Engineer: This site on a bacterial DUF1878 domain-containing protein mixes nonpolar helical surface with acidic side chains, hydroxyls and exposed backbone. A nanobody has to cover the greasy parts while finding partners for the polar groups it takes out of water.

The target sequence is: MSIELQEQIDKLRYHVKMLAESVDYREHPIPALVIQMDWDDSDLNRAHDVFEKYDEKLEAGEAVNWHEFEHKLREEFSIGYQTVKSIIIAFYANHQWTNVCREYAKAYECVEFHHITRGEGDL

The starting nanobody is: QVQLQESGGGLVQPGGSLRLSCAASGYTSGFPFMSWVRQAPGEGREWVSSIDNLIRLTYYADSVKGRFTIARDNVKNTLYLLMDSLKSDDTAVYYCARSRDGSSVDEVKYWGQGTQVTVSS

Predicted starting complex, target first:
């Protein structure tokens, strides 16, 4: 890679960091998630596919194994349970898959999920 | 291919303060958890504090809560640990760490070289 091209890439990375730090992640949680996870469009689509599968189970009235859901996300993205929680928070803040997010949060209640389970931000 | 370099360690008296820094180079996207981990002589590694960059939250071990503050400057690619009210039990090598998940030394992908903190009179 040429020195000039690498310098241009480094400048673009710097500008992306500046923009990411200035964006209100509560209003734009999905761009923040994508940047921090180093996802491309394919990665984001795979995340939506997992949530959609479990949303369909909820809509069908099926009992959902939330350990299975968590395991699928962990394997799909090589992440742990704390990062799964962060993904849940991001999708919920973006008003996506809110039923899946809420039901998962109920099964794994923690401080990070209070705005989902207790309605502090939902009122 | 992330490289982490700690600095700011030293000898300090009990009750004193230090600020540790960790400069990161390379491509850090994809590793949103930034942590401090310490290792005292003859002991295993102990998690101290983390920042979750995904949701912008900070976490502390009970042993340091209220005395230590973790902070970041992602534009500069730098992580800080502000240590106040230091005790002899805080004597350790302090490591900067990056990972895909937080709060566990087993999840760390990249480690720094470490900086020595010694608290003694």
């Amino acid at each position: 890679m040429s020195i000039e091209l690498q310098e241009q890439i480094d400048k673009l990375r710097y500008h992306v960091k500046m923009l990411a730090e200035s964006v209100d992640y509560r209003e734009h949680p999905i761009p923040a998630l994508v940047i921090q996870m180093d996802w491309d469009d394919s990665d984001l689509n795979r995340a939506h596919d997992v949530f959609e599968k479990y949303d369909e189970k909820l809509e069908a009235g099926e009992a959902v194994n939330w350990h299975e859901f968590e395991h699928k996300l962990r394997e799909e993205f090589s992440i742990g349970y704390q990062t799964v929680k962060s993904i849940i928070i991001a999708f919920y803040a973006n008003h996506q898959w809110t039923n899946v997010c809420r039901e998962y949060a109920k099964a794994y209640e923690c401080v990070e999920f209070h705005h989902i389970t207790r309605g502090e931000g939902d009122l | 291919q992330v490289q982490l370099q700690e600095s700011g360690g030293g000898l300090v008296q009990p009750g004193g303060s230090l600020r540790l820094s960790c400069a990161a180079s390379g491509y850090t996207s994809g590793f949103p958890f930034m942590s401090w981990v310490r290792q005292a002589p003859g002991e295993g590694r102990e998690w101290v504090s983390s920042i979750d960059n995904l949701i912008r939250l900070t976490y502390y071990a009970d042993s340091v809560k209220g005395r230590f503050t973790i902070a970041r400057d992602n534009v500069k690619n730098t992580l800080y640990l502000l240590m106040d009210s230091l005790k002899s039990d805080d004597t350790a090598v302090y490591y900067c760490a990056r990972s895909r998940d937080g709060s566990s030394v087993d999840e760390v992908k990249y480690w720094g070289q470490g900086t020595q903190v010694t608290v003694s009179s």

How do they meet?

Analyst: Numbering each chain sequentially, the binder's CDR1 loop lies along target residues Ile35 to Asp38, CDR2 covers the surface around Leu33 and Ser86, and CDR3 meets Gly80 to Thr83. The framework reaches target Tyr14, Met18 and Glu21. All structures and binding changes here are computed predictions, unconfirmed by measurement. Each mutant is built on and compared with the template, the best design so far.

Engineer: What does Ser29→Tyr do in CDR1?

Analyst: It is predicted to strengthen binding, and this mutant becomes the template. Serine hydrogen-bonds to the backbone of target Ile35 and rests against Asp38. Tyrosine gives up that bond but lies across Ile35, Gln36 and Asp38, so the broader packing probably outweighs the loss.

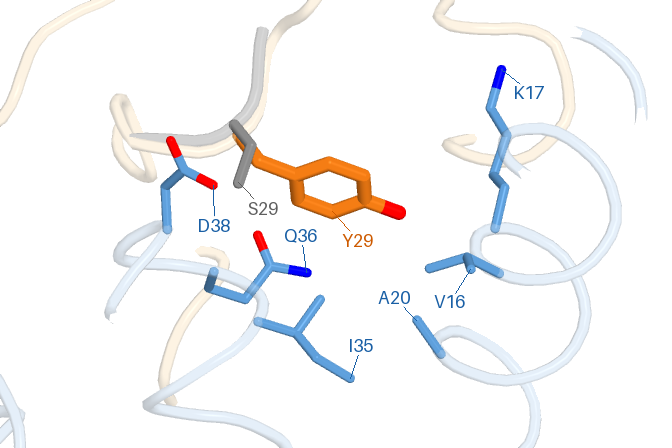
Ser29→Tyr is shown with the old side chain gray, the new one orange and target residues, including Ile35, Gln36 and Asp38, blue. Only one of the repeated predictions is pictured each time, with dashes for its possible hydrogen bonds; some don't hold up in repeat predictions, and the text doesn't count them.

Engineer: And Asp52→Lys, in CDR2?

Analyst: Predicted affinity decreases sharply, so aspartate stays. It accepts a hydrogen bond from target Ser86, whereas the lysine mutant cannot be placed reliably on the target. A long, positive side chain that cannot accept that bond is plausibly a poor fit here.

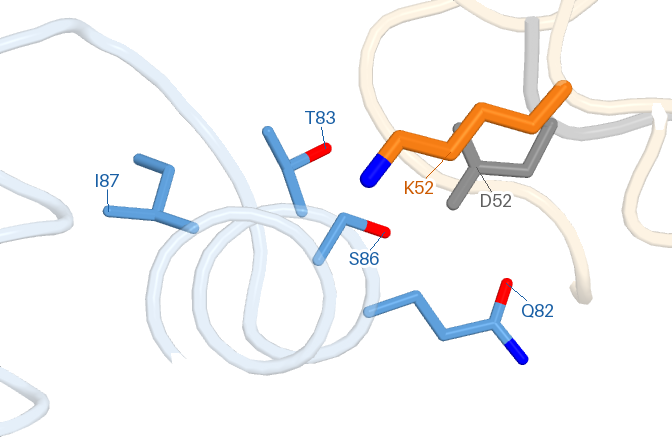
Asp52→Lys is laid onto the earlier design's pose, near target Gln82, Thr83 and Ser86.

Engineer: How does Phe33→Tyr fare in CDR1?

Analyst: Predicted affinity is about the same, and the template keeps phenylalanine. Its ring packs against target Gln82 and Thr83, while tyrosine instead hydrogen-bonds to Ser86 and the Gln82 backbone. Those bonds may only repay the cost of taking a hydroxyl out of water.

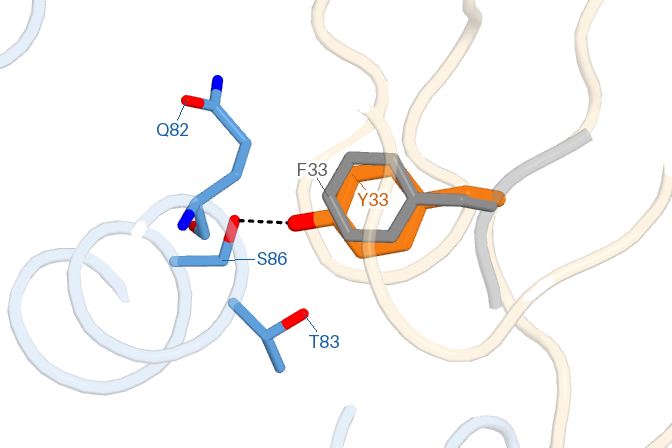
Phe33→Tyr appears beside target Gln82, Thr83 and Ser86.

Engineer: What about Leu57→Met in CDR2?

Analyst: It leaves predicted binding essentially unchanged and is not kept. Leucine only grazes target Glu112, and the longer methionine settles against it. Nonpolar contact with a charged residue presumably offers little.

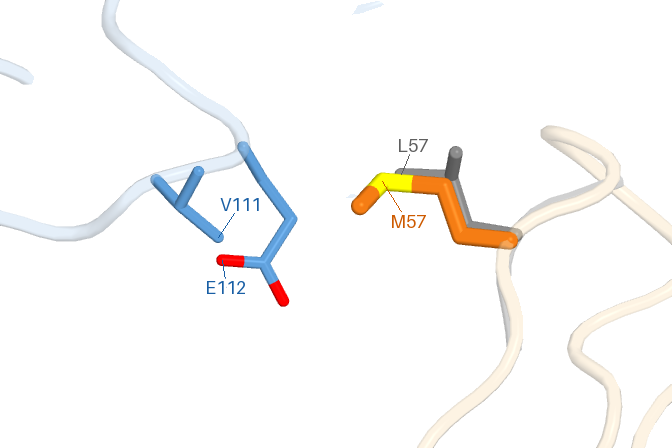
Leu57→Met is drawn with target Val111 and Glu112.

Engineer: What happens with Gly30→Ser in CDR1?

Analyst: Predicted affinity is far lower, so glycine remains. Its backbone hydrogen-bonds directly to the backbone of target Gln36, and with serine no dependable binding arrangement emerges. Such a close approach may leave no room for a side chain, or may need backbone angles that favor glycine.

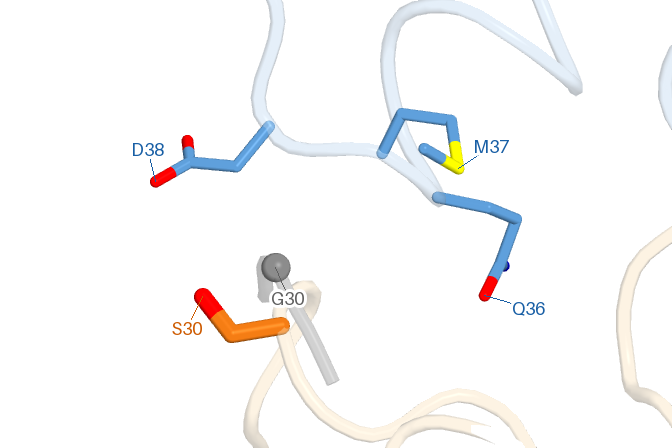
Gly30→Ser is shown by target Gln36, Met37 and Asp38.

Engineer: And Leu54→Phe in CDR2?

Analyst: That is predicted to weaken binding, and the template stands. Leucine nestles among target Leu33, Gln36, Met37 and Ser86. Phenylalanine keeps Leu33 and Gln36 and adds Ala32, but leaves Met37 and Ser86. Although some contacts form elsewhere, binder Tyr27 and Tyr59 lose their hydrogen bonds to target Asp38 and Glu112, respectively. The bulky ring seems to shift the whole fit.

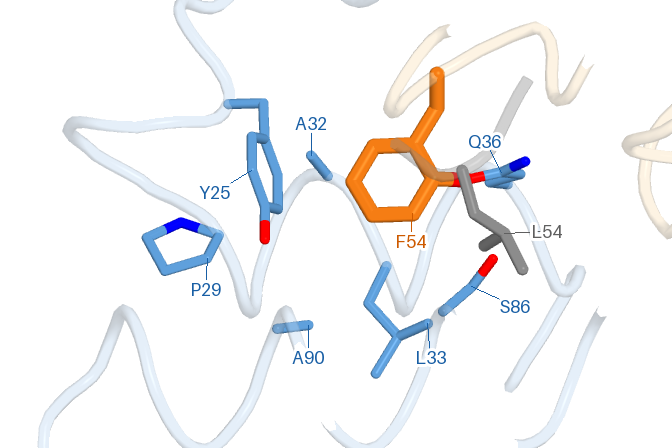
Leu54→Phe appears among target residues including Ala32, Leu33, Gln36 and Ser86.

Engineer: What follows from Pro32→Ser in CDR1?

Analyst: A large decrease in predicted affinity, so proline is retained. It sits against target Met37, and the serine mutant has no trustworthy pose. Proline offers methionine a nonpolar surface and also stiffens the loop, and either loss could matter.

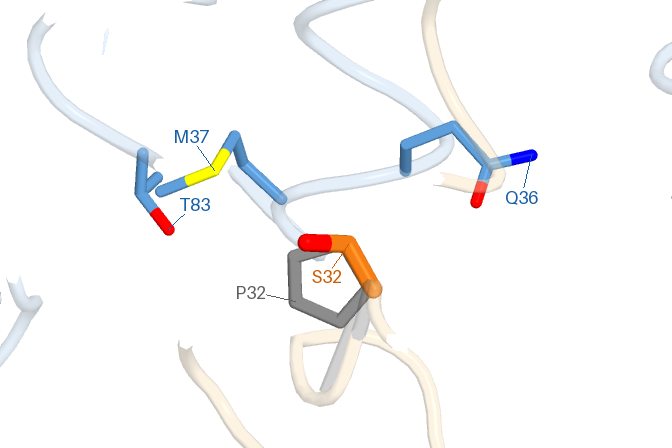
Pro32→Ser is drawn near target Gln36, Met37 and Thr83.

Engineer: How about Asp101→Asn in CDR3?

Analyst: Predicted affinity is lower, and the mutation is dropped. Aspartate hydrogen-bonds to the backbone of target Gly80, Gln82 and Thr83, and to the Thr83 side chain. Asparagine merely rests on Gly80. A carboxylate suits a cluster of hydrogen-bond donors, which an amide of similar size apparently cannot satisfy. New contacts elsewhere, including a salt bridge from binder Arg56 to target Glu21, do not compensate.

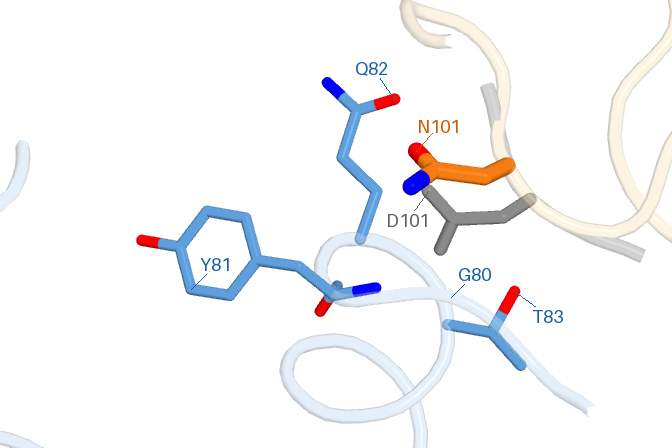
Asp101→Asn is shown with target Gly80, Tyr81, Gln82 and Thr83.

Engineer: What does Tyr59→Phe do in CDR2?

Analyst: Predicted affinity holds roughly level, and tyrosine stays. Both rings lie against target Glu112, but only tyrosine hydrogen-bonds to it. That bond seems to add little, perhaps because water serves the glutamate equally well.

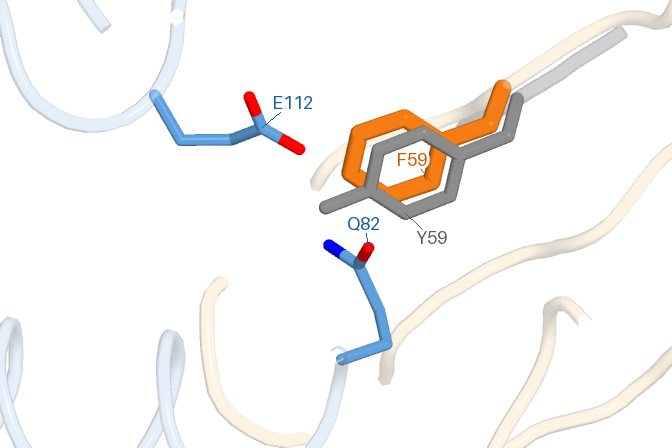
Tyr59→Phe appears alongside target Gln82 and Glu112.

Engineer: Back in CDR1, what about Phe33→Lys?

Analyst: Binding is predicted to weaken, so the template is unchanged. Lysine keeps phenylalanine's contact with target Gln82 but loses Thr83, though binder Asn53 gains a hydrogen bond to target Gln36. Since tyrosine is tolerated, an aromatic ring probably fills this space better than a flexible, charged chain.

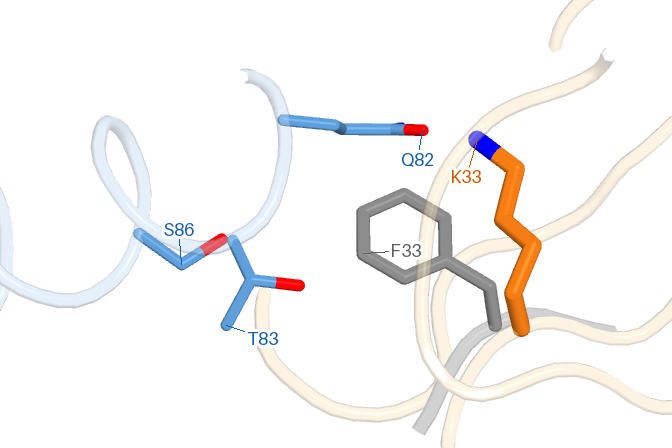
Phe33→Lys is drawn beside target Gln82, Thr83 and Ser86.

Engineer: And Gly30→Asp?

Analyst: Predicted affinity decreases steeply, and glycine is kept. The template's backbone bond to target Gln36 gives way to a complex too uncertain to interpret. Repulsion from target Asp38 could contribute, but neutral serine's similar outcome points to crowding or backbone shape.

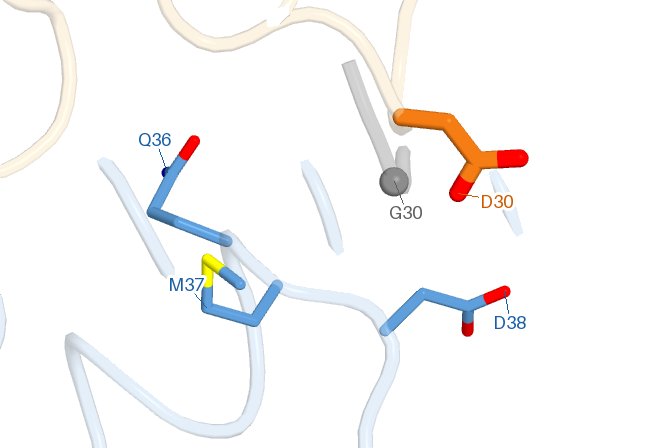
Gly30→Asp is shown near target Gln36, Met37 and Asp38.

Engineer: What happens with Ser103→Leu in CDR3?

Analyst: Predicted affinity increases, and Leu103 joins Tyr29 in the template. Serine scarcely reaches target Gln82, while leucine packs against it. The larger nonpolar group likely covers the carbon portion of the glutamine, extending the interface near binder Asp101.

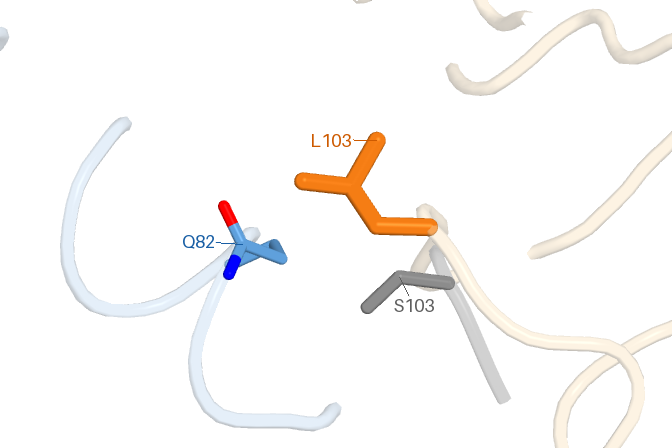
Ser103→Leu appears next to target Gln82.

Engineer: How does Gly30→Lys fare on that template?

Analyst: It is predicted to weaken binding greatly and is set aside. Glycine pairs with the backbone of target Gln36, but lysine yields no credible pose. Neutral, negative and positive replacements all behave alike, suggesting that the difficulty is having a side chain at all.

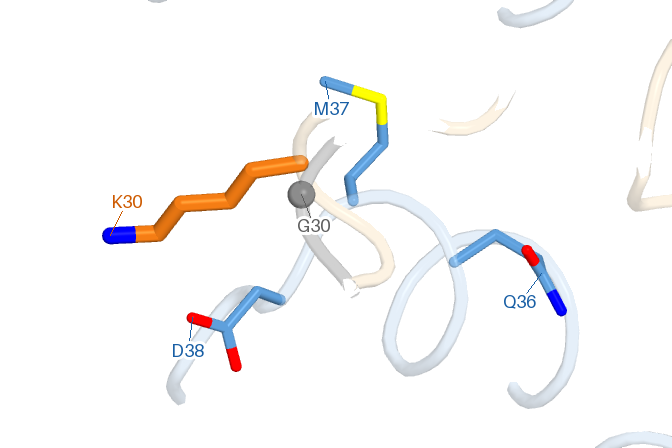
Gly30→Lys is laid onto the earlier design's pose, beside target Gln36, Met37 and Asp38.

Engineer: What about Gly102→Ile in CDR3?

Analyst: Predicted affinity is lower, so this glycine stays too. It only brushes target Gln82, and isoleucine finds no lasting contact. Meanwhile binder Phe33, Leu54 and Arg56 lose their packing with target Thr83, Met37 and Tyr25, respectively. A branched residue may reshape the loop and so disturb how the other loops sit.

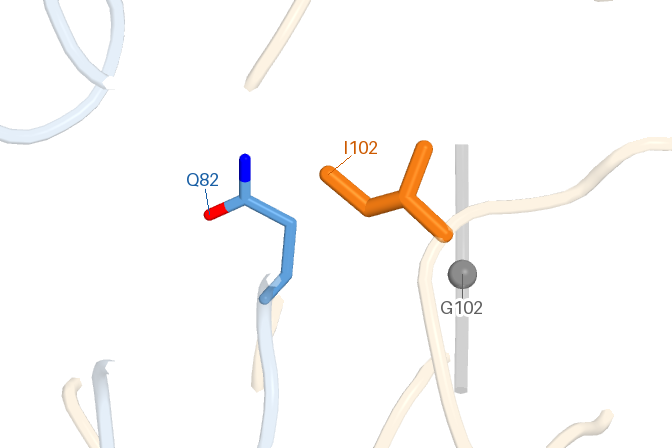
Gly102→Ile is drawn with target Gln82.

Engineer: And Tyr29→Arg in CDR1?

Analyst: That decreases predicted affinity, and tyrosine is retained. In this template the ring touches target Ala20, Ile35, Gln36 and Asp38, whereas arginine keeps only Ile35 and Asp38. No salt bridge to Asp38 appears despite the opposite charge, so broad coverage seems to be what counts here.

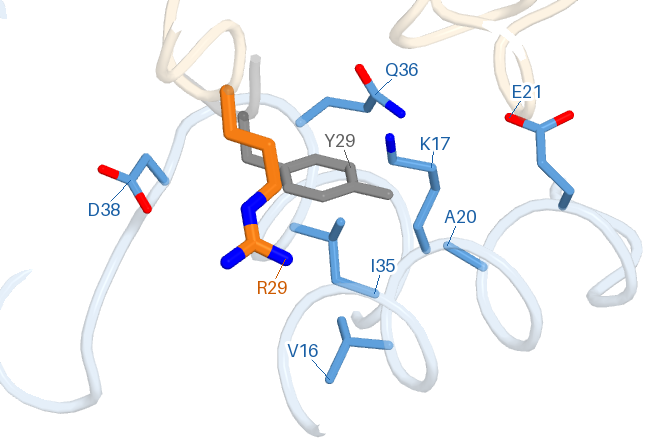
Tyr29→Arg is shown among target residues including Ala20, Ile35, Gln36 and Asp38.

Engineer: What does Asp101→Tyr do?

Analyst: Predicted affinity is much lower, leaving the template as it is. Tyrosine lies along target Ser78, Ile79 and Gly80 and bonds to the Ser78 backbone, but aspartate's hydrogen-bond network is gone. Binder Pro32 and Leu54 also part from target Met37, though CDR2 picks up other contacts. Adding bulk while losing the carboxylate may explain why it costs more than asparagine.

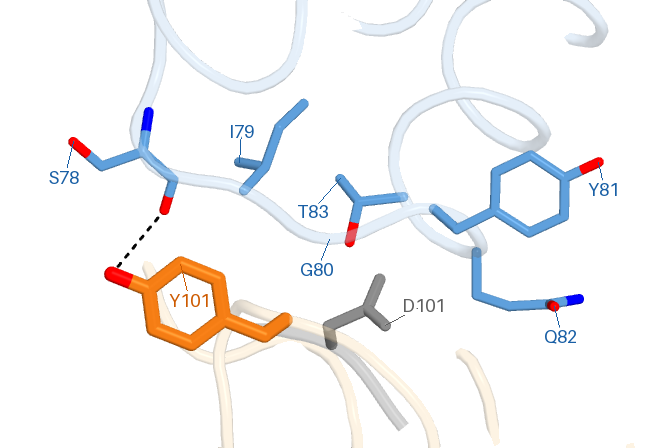
Asp101→Tyr appears along target residues Ser78 to Thr83.

Engineer: How about Leu54→Ile in CDR2?

Analyst: Predicted affinity is higher, and the mutation enters the template. Isoleucine touches the same target residues as leucine: Leu33, Gln36, Met37 and Ser86. Neighboring binder Asn53 gains packing against target Gln36. The contacts explain little beyond that, though branching nearer the backbone may give a snugger fit without phenylalanine's bulk.

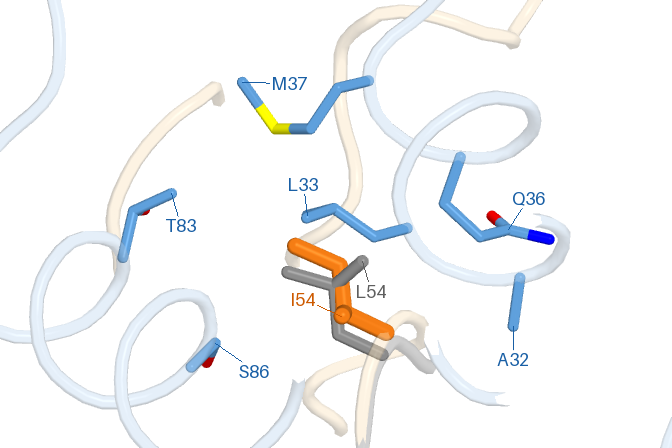
Leu54→Ile is drawn among target residues including Leu33, Gln36, Met37 and Ser86.

Engineer: And next to it, Ile55→Trp?

Analyst: It is predicted to weaken binding and is not carried forward. Isoleucine rests on target Ser86 and Ile89. Tryptophan leaves Ser86 and spreads over Tyr25, Arg26, Ile89, Ala90 and Ala93. However, binder Ile54 loses target Gln36, and hydrogen bonds vanish from binder Arg56 to the target Ala20 backbone and from binder Tyr59 to target Glu112. The large ring probably gains its contacts by displacing its neighbors.

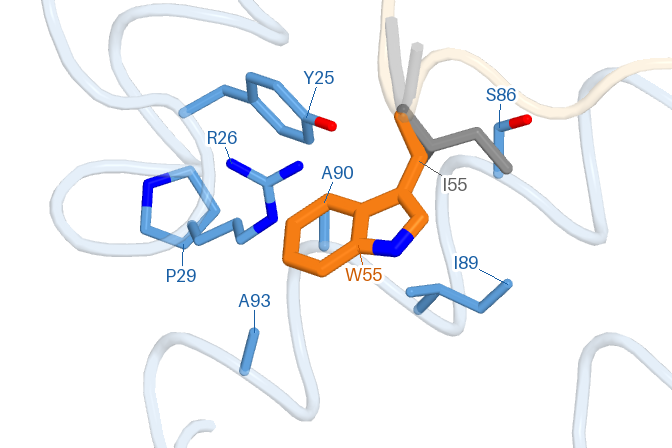
Ile55→Trp is shown with target residues including Tyr25, Arg26, Ser86 and Ile89.

Engineer: Which design ranks highest overall?

Analyst: The one carrying Ser29→Tyr + Leu54→Ile + Ser103→Leu, which has a confidently modelled interface and far higher predicted affinity than the start.

Its sequence is: QVQLQESGGGLVQPGGSLRLSCAASGYTYGFPFMSWVRQAPGEGREWVSSIDNIIRLTYYADSVKGRFTIARDNVKNTLYLLMDSLKSDDTAVYYCARSRDGLSVDEVKYWGQGTQVTVSS

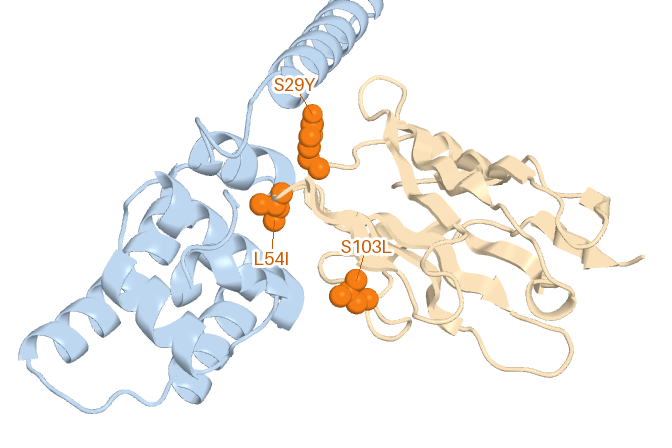
The whole final complex is shown with the target pale blue, the binder pale orange and the side chains that differ from the start as orange spheres.

Engineer: So what does this target want from a binder?

Analyst: The predictions favor precise polar anchors surrounded by well-fitted packing. The anchors are binder Asp101 against the target's Gly80 to Thr83 stretch, binder Asp52 at target Ser86, and binder Gly30 on the backbone of target Gln36, with Pro32 holding its place against target Met37.

For packing, they favor tyrosine at binder position 29, an aromatic ring at 33, isoleucine at 54 and 55, and leucine at 103. Positions 57 and 59 tolerate conservative swaps. Framework Arg72 and Asn74 bond to target Glu21, but no mutant tests their importance.

They argue against side chains at binder position 30, bulk at 102, large rings at 54 or 55, positive chains in place of the rings at 29 and 33, and replacing the proline or either anchoring aspartate. Added contact appears to help only when the rest of the interface stays seated.